Biochemist: The target is the ribonuclease P protein component from Flavobacteriaceae: MNYRFPKEEKLKSKKCVELLFSEGAAVTKFPLRLVFIATDLPKNVPVQAGVSVAKRRFKKAVTRNHIKRLMREAYRLHKNEVFNRISTSYAFMFLYIGKQEPTFEEIDASMTRLLEKFIEKIDATNTLEN

The starting nanobody, numbered sequentially along its chain, is: QVQLVESGGGSVQAGGSLRLSCAASGVLDGIRNMGWFRQAPGKQREFVAAINLSSGSTYYADSVKGRFTITRDNAKNTMYLQMDSLKPEDTAVYYCNANIFRSPTRVDQYWGQGTQVTVSS

The predicted pose of the binder on its target:
């Protein structure tokens, strides 16, 4: 299992981020929300992912960067549960929607359930008859 | 609307090779990605390989990188999985998969009925 979060898996396209927020679907497990779209990606990767923490909720950059680090850490530990279940490409944006600075344990538990909800949601489009 | 038919499965000794085929028919417009999954008894279905049909980009599960190669013949609407250096742990039913993007948030998935691959030691 590859637990790294390399540059190729990081979402950087401004157009893709705009599309995520204008047309994306979401799943939520407090204190995290995942916004996603199915899209072609410029690299040979199944997902490009980003993380976001709103300035209006956390004024200090050091606090926002700490939360983002926890989210990336949890993602890289669980991403293979998604990669193993999809054959098409997705762009992900993880949003921190909590009001207080979290522990890693809170983020990790939420990330685990959040990614399960993502799979459940995309599986609801289900196999069509041959 | 899309029918997928796998073929090429069978029995082989470890170290051997097999080539799986997936023929697509029906309304094929809009297929964005095709891929292979496999399911061993008592396990969840797992991703094996995928190909993006417009760019030709390929992606492989770590467990098969360097041993399996996915390709496509556009003229025949057929996707292939060349499986080399087969191991007993590759034993599974292999399913072909195709994805049509209806929107950025709606992906219709189509599946074949599967083909058995058995690798004996």

Structural biologist: Every structure and binding effect here is predicted by computation, not measured at the bench.

Biochemist: Take T58H+P104N+R106Q+Y110L. The binder's Pro104 rests on target Glu23 and Ile37 and shares a backbone hydrogen bond with Ala38. Its Tyr110 lies against target Leu128, while Thr58 and Arg106 graze target Asn44 and Thr125, respectively. Is this mutant affinity-enhancing, affinity-reducing or neutral?

Structural biologist: Neutral, by prediction, so the starting design remains the incumbent, our best so far. Asn104 keeps the Ile37 and Ala38 contacts and hydrogen-bonds to Glu23, but Gln106 has no stable partner and Leu110 only brushes Leu128. His58 makes a backbone hydrogen bond with Asn44. Gains and losses may cancel.

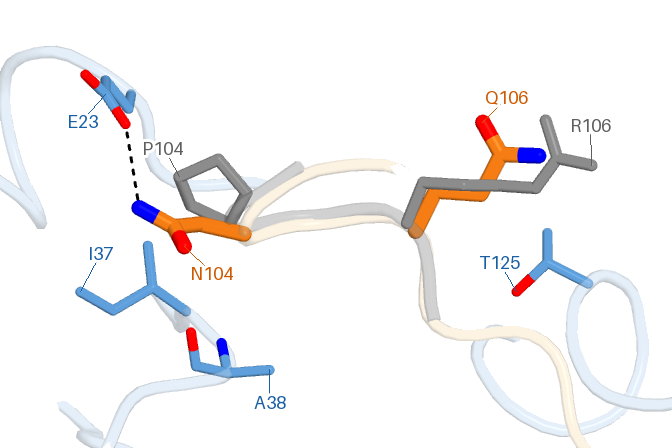
P104N+R106Q near target Glu23, Ile37, Ala38 and Thr125, with old side chains gray, new ones orange and target residues blue. The close-ups each come from a single predicted structure, whose polar contacts are dashed; only those that persist from model to model count as bonds in the text.

Biochemist: In CDR3, Gln109 skims target Asn126, Thr127 and Leu128. Is Q109Y harmful or helpful?

Structural biologist: Very harmful, the prediction suggests. No reliable binding arrangement emerges, so contacts cannot explain it. The ring may simply be too bulky here.

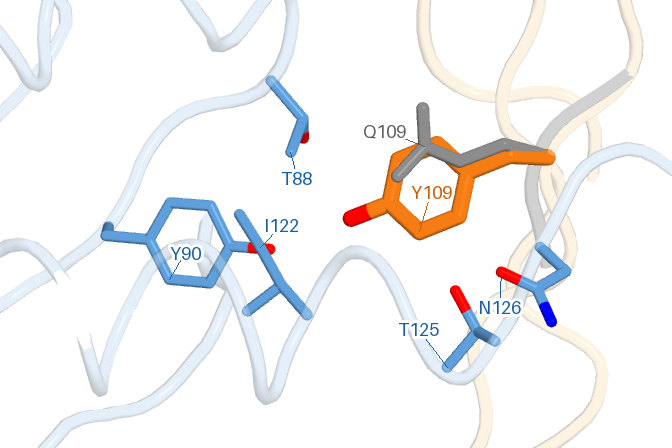
Q109Y laid onto the incumbent's pose, near target Tyr90, Ile122, Thr125 and Asn126.

Biochemist: Asn33 in CDR1 sits against target Thr88 and hydrogen-bonds to it. Should I expect N33H to leave binding intact, or change it?

Structural biologist: Expect a change, much for the worse. His33 keeps both interactions, but binder Asn99 loses its hydrogen bond to target Ser87, and binder Tyr59 slips from target Pro46 to Val45. The larger side chain perhaps disturbs its neighbors' fit.

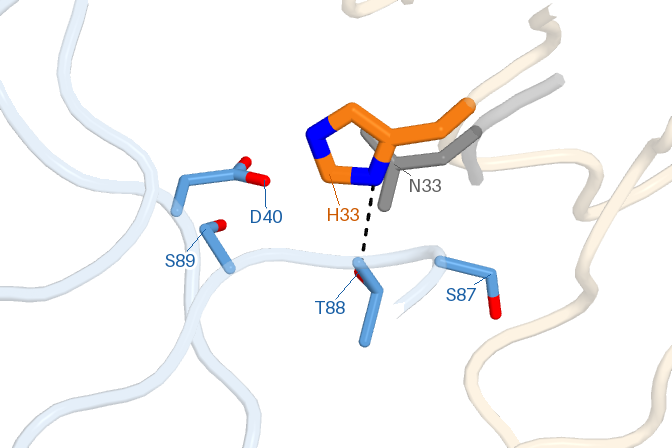
N33H beside target Asp40, Ser87, Thr88 and Ser89.

Biochemist: CDR1's Arg32 forms a salt bridge with target Asp40, and CDR3's Tyr110 touches target Leu128. Is R32Y+Y110F a stronger binder than the incumbent?

Structural biologist: No, it is predicted to be far weaker, with no trustworthy placement on the target. Losing the charge opposite Asp40 is a plausible cause, though neither mutation is isolated.

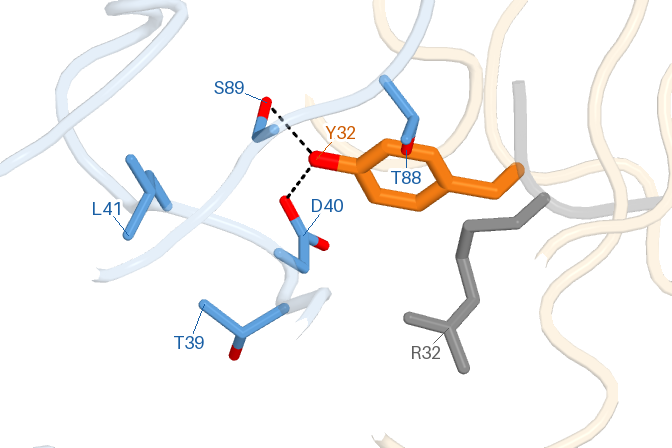
R32Y near target Thr39, Asp40 and Leu41.

Biochemist: P104A+Y110P replaces the proline against target Glu23, Ile37 and Ala38, and the tyrosine against target Leu128. How would you classify it?

Structural biologist: Strongly affinity-reducing in the model, which finds no convincing complex. Removing one proline and introducing another might reshape CDR3's backbone.

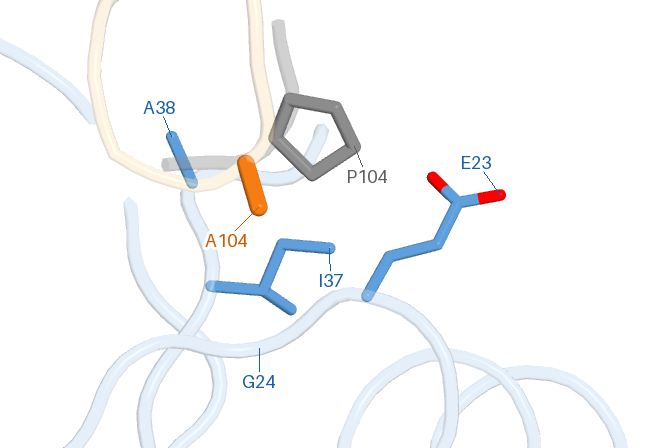
P104A near target Glu23, Gly24, Ile37 and Ala38.

Biochemist: In CDR3, Phe101 covers target Ala38, Thr39 and Thr88, and Thr105 meets target Gly24 and Ala25. Does F101W+T105V help or harm?

Structural biologist: It apparently does great harm to predicted binding, and the docking becomes uncertain. Either the larger ring, the lost threonine hydroxyl or their combination could be responsible.

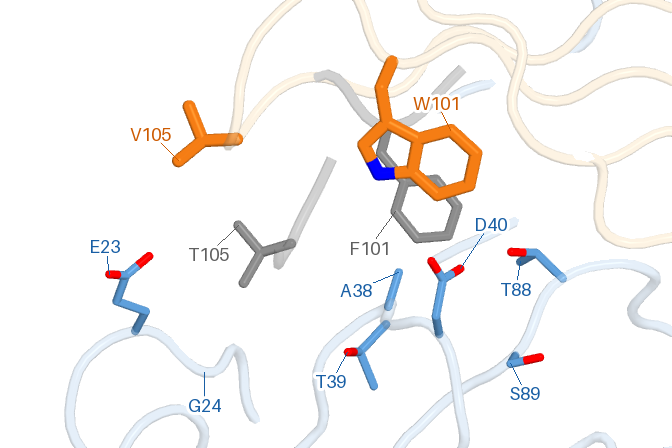
F101W+T105V laid onto the incumbent's pose, near target Gly24, Ala38, Thr39 and Thr88.

Biochemist: CDR2's Asn52 hydrogen-bonds to target Asp40, while Tyr110 leans on target Leu128. Would N52D+Y110P leave binding intact?

Structural biologist: No, computed binding is far worse, without a dependable pose. Asp52 would probably repel Asp40, but Y110P also features in another badly weakened mutant, so the blame is unclear.

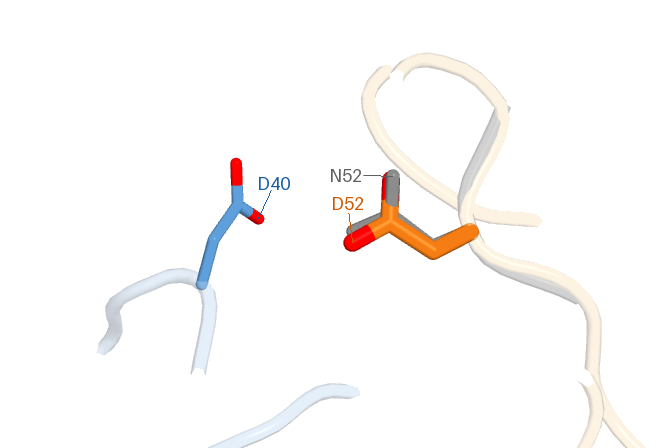
N52D laid onto the incumbent's pose, beside target Asp40.

Biochemist: Consider N33H+Y59M+F101Y+Q109S. Asn33 bonds to target Thr88, Tyr59 touches target Pro46, Phe101 covers target Ala38, Thr39 and Thr88, and Gln109 skims the target around Asn126. Does this bind more strongly than the incumbent?

Structural biologist: No, far more weakly, as modelled. Met59 reaches target Val45 and Pro46, while Tyr101 and Ser109 bond to the target backbone at Ser89 and Asn126. His33, however, loses hold of Thr88. It is a reasonable suspect, since N33H is damaging alone.

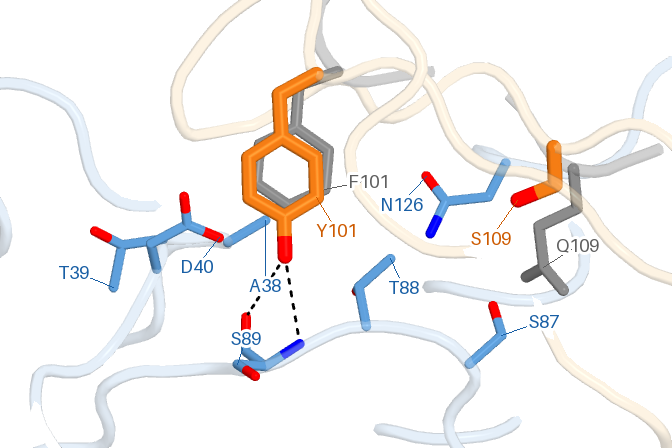
F101Y+Q109S near target Ala38, Thr88, Ser89 and Asn126.

Biochemist: Thr58 in CDR2 grazes target Asn44, and Asp108 in CDR3 rests on target Leu128. Does T58H+D108V enhance affinity, reduce it or do neither?

Structural biologist: It enhances predicted affinity and becomes the incumbent. His58 makes a backbone hydrogen bond with Asn44, Val108 keeps the Leu128 contact, and binder Tyr59 gains target Val45. Valine probably suits a leucine neighbor better than a charged carboxylate does, but either mutation could supply the gain.

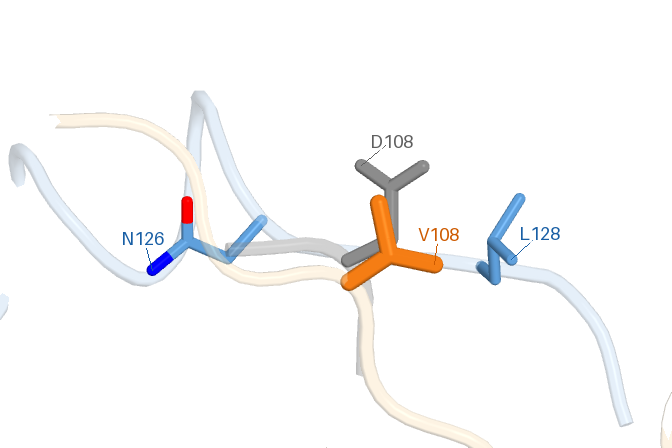
D108V beside target Asn126 and Leu128.

Biochemist: CDR2's Tyr59 now lies on target Val45 and Pro46 and hydrogen-bonds to the backbone of Thr88. Is Y59F harmful or helpful?

Structural biologist: Helpful, according to the prediction, and it is carried forward. Phe59 nestles against target Val45, Pro46 and Ser87. Binder Ser57 gains hydrogen bonds to target Lys43 and Asn44, and binder Arg106 a salt bridge to target Glu129, although Asn33 loses its bond to target Thr88. Shedding the hydroxyl may let the ring settle better on this largely nonpolar patch.

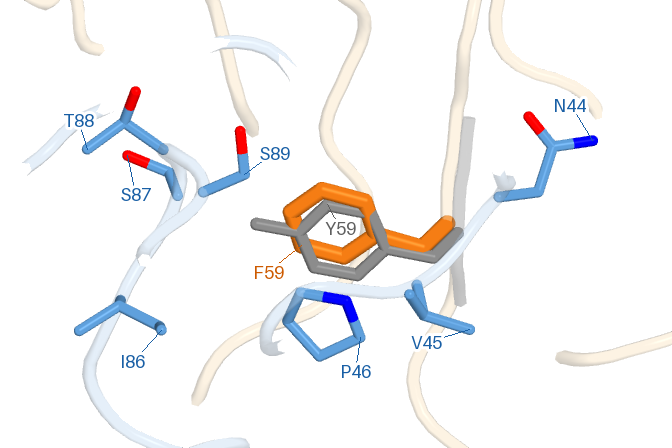
Y59F among target Val45, Pro46, Ser87 and Thr88.

Biochemist: With Phe59 on that patch, Arg106 and Val108 both contact target Glu129, and Tyr110 only brushes target Leu128 and Glu129. Should I expect F59Y+R106L+V108Y+Y110H to change binding?

Structural biologist: Yes, expect it to worsen. Tyr108 spreads across target Thr125 through Glu129, but Leu106 trades the salt bridge for contact with Thr125, Tyr59 loses target Ser87, and His110 finds no lasting partner. Undoing Y59F likely contributes.

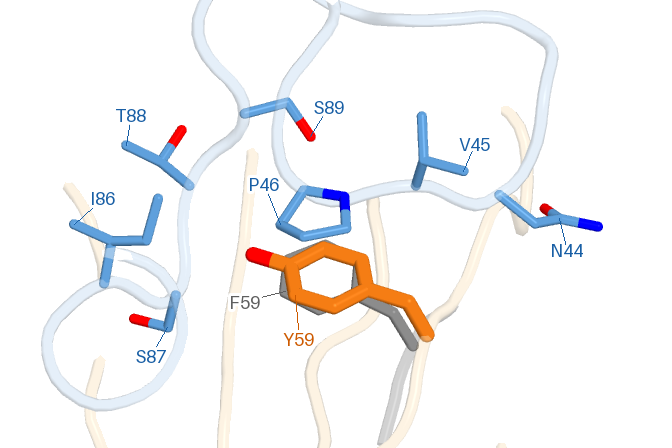
F59Y among target Val45, Pro46, Ser87 and Thr88.

Biochemist: F59I+V108I replaces the ring on target Val45, Pro46 and Ser87, and the valine on target Glu129. Is it stronger than the incumbent?

Structural biologist: No, weaker in the prediction. Ile108 still touches Glu129, while Ile59 covers target Asn44, Val45 and Pro46 but misses Ser87. The binder's framework Phe47 also loses target Ile86 and Ser87. A flat ring may span these two target loops better than a branched chain.

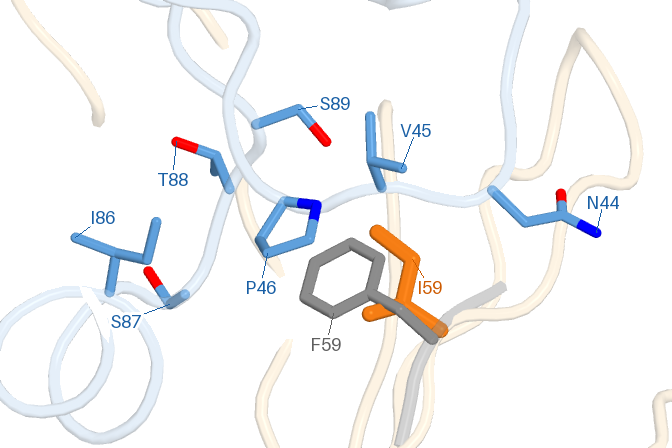
F59I near target Asn44, Val45, Pro46 and Ser87.

Biochemist: His58 has its backbone hydrogen bond with target Asn44, and Phe101 sits on target Ala38. How do you classify H58T+F101W?

Structural biologist: As neutral for computed affinity, so the incumbent stays. Thr58 keeps the bond, suggesting that it does not require histidine. Trp101 covers target Ala38, Thr39 and Asp40 and hydrogen-bonds to Thr88. Tryptophan can evidently fit here, but the extra contacts bring this mutant no net gain.

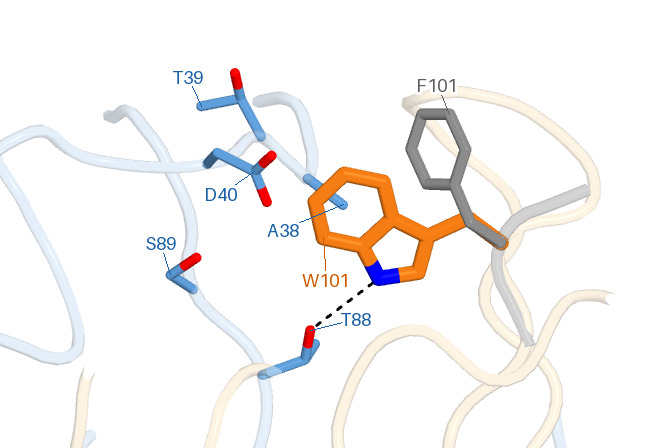
F101W beside target Ala38, Thr39, Asp40 and Thr88.

Biochemist: Asn33 bonds to target Ser87's backbone and touches Thr88. Ser57 bonds to target Lys43 and Asn44, His58 also to Asn44, and Pro104 meets target Ile37 and Ala38. Is N33S+S57N+H58T+P104G harmful or helpful?

Structural biologist: Helpful, the model indicates, and it becomes the incumbent. Ser33 hydrogen-bonds to both Ser87's backbone and Thr88. Asn57 bonds to the target backbone at Leu41 and Lys43 and rests on Asn44. Thr58 and Gly104 retain their backbone bonds, though the Ile37 contact goes. Binder Asn99 and Gln109 also gain bonds to target Ser87 and Asn126, respectively. A better-fitting polar network may explain the gain, but no single mutation can claim it.

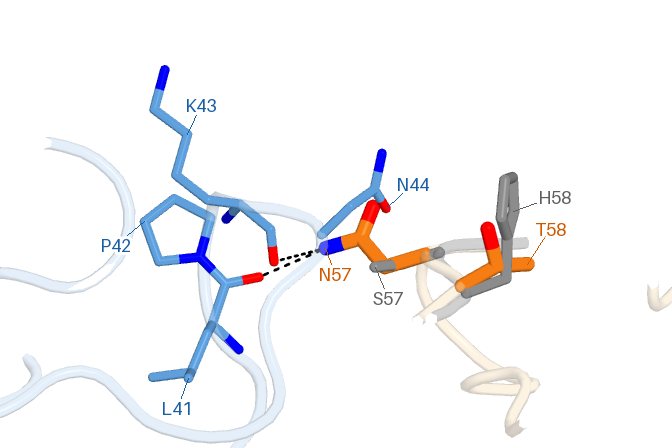
S57N+H58T beside target Leu41, Pro42, Lys43 and Asn44.

Biochemist: Phe59 now spans target Val45, Pro46, Ser87 and Thr88, and Asn99 bonds to that serine and touches that threonine. Gly104 pairs with target Ala38, and Val108 meets target Glu129. Would F59I+N99Y+G104V+V108L preserve binding or change it?

Structural biologist: Change it, with a large predicted loss. Val104 adds target Glu23 and Ile37, and Leu108 adds target Thr127, but Ile59 gives up Ser87 and Thr88. Tyr99 lies against both and bonds to Thr88, while binder Ser33 loses its grip on them. The tyrosine may crowd this polar site, and F59I could add to the cost.

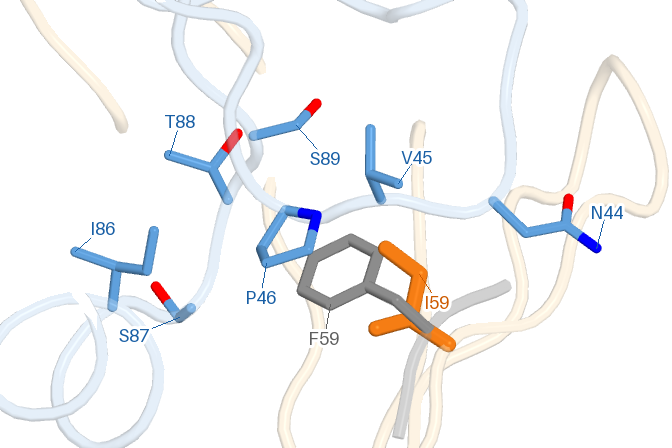
F59I near target Val45, Pro46, Ser87 and Thr88.

Biochemist: Asn52 hydrogen-bonds to target Asp40, and Asn99 to target Ser87's backbone and side chain. Is N52G+N99S a stronger binder than the incumbent?

Structural biologist: No, it is expected to be much weaker, and its position on the target is unresolved. The shorter residues probably cannot maintain those bonds, though their effects cannot be separated.

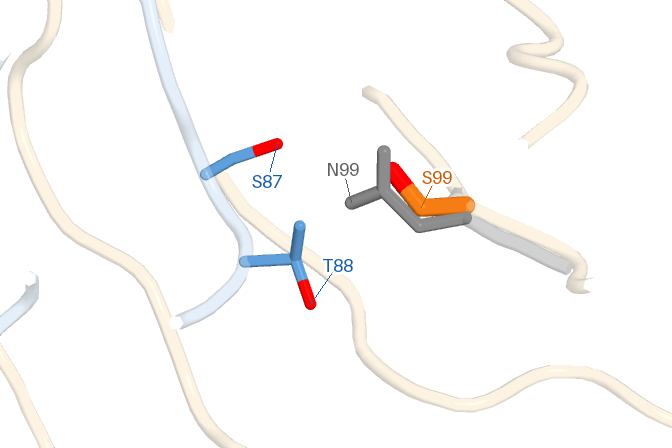
N99S laid onto the incumbent's pose, beside target Ser87 and Thr88.

Biochemist: Met34 in CDR1 makes only glancing contact with target Ser87. Is M34E affinity-enhancing, affinity-reducing or neutral?

Structural biologist: Neutral, as computed, and it is not kept. Glu34 is just as marginal to Ser87, which may be why the added charge matters little.

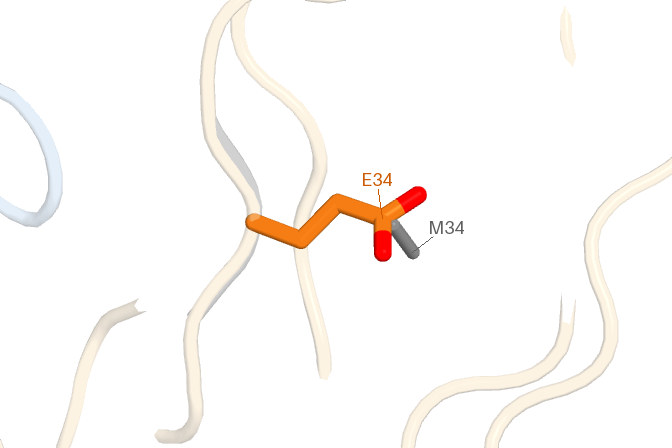
M34E, with no target residue close enough to be drawn.

Biochemist: Ser33 bonds to target Ser87 and Thr88, and Asn57 to target Leu41 and Lys43. Phe59 bridges the two target loops, and Val108 touches target Glu129. Does S33R+N57S+F59Y+V108Y help or harm?

Structural biologist: It harms predicted binding severely, and the nanobody shifts on the target. Arg33 bonds to target Asn44 and Ser87's backbone, Ser57 holds only Asn44, Tyr59 keeps only target Pro46, and Tyr108 has no consistent contact. Framework Phe37 and Phe47 also lose contacts. The long arginine may force the shift, though undoing Y59F probably costs something too.

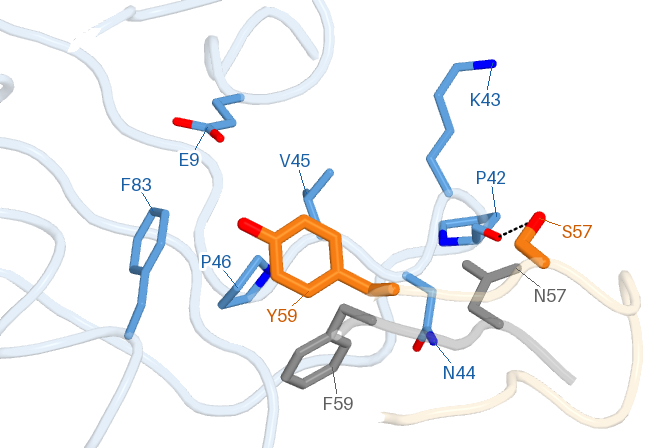
F59Y+N57S near target Lys43, Asn44, Val45 and Pro46.

Biochemist: Which design comes out best overall?

Structural biologist: The one carrying N33S+S57N+Y59F+P104G+D108V, with position 58 back to threonine. It is predicted to bind far better than the start, through a confidently modelled interface: QVQLVESGGGSVQAGGSLRLSCAASGVLDGIRSMGWFRQAPGKQREFVAAINLSSGNTFYADSVKGRFTITRDNAKNTMYLQMDSLKPEDTAVYYCNANIFRSGTRVVQYWGQGTQVTVSS

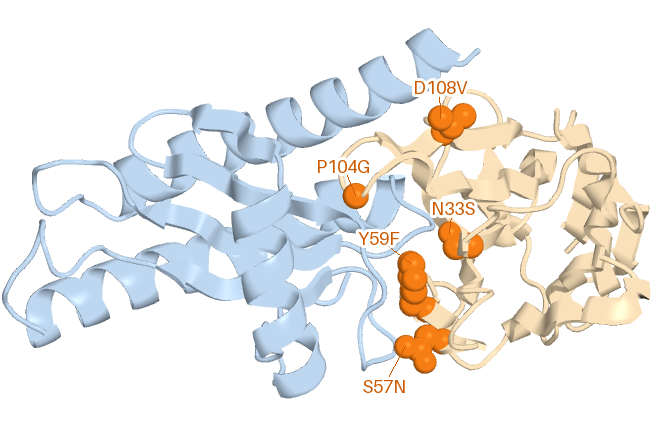
The whole final complex, with the target pale blue, the binder pale orange and side chains that differ from the start as orange spheres.

Biochemist: So what does this target want from a binder?

Structural biologist: The predictions favor compact polar side chains around target Ser87 and Thr88, supplied by binder Ser33, Asn97 and Asn99. They prefer phenylalanine to tyrosine at binder position 59, bridging that loop to target Val45 and Pro46, while framework Phe37 and Phe47 cover target Asn84 through Ser87.

Around that core, the favored design meets target Asp40 with a positive Arg32 and a hydrogen-bonding Asn52, and the target backbone at Leu41 and Lys43 with Asn57. Target Ala38 receives an aromatic ring from position 101 and a backbone bond from 104, where glycine suffices. Binder Arg102 and Arg106 pair with target Glu129, with a small nonpolar Val108 alongside.

The predictions argue most directly against histidine at binder position 33 and tyrosine at 109. From combined mutants, and so less certainly, they also discourage arginine at 33, isoleucine at 59, proline at 110, and replacing Arg32, Asn52 or Asn99. Extra contacts at the rim do not appear to make up for disturbing the fit around target Ser87 and Thr88.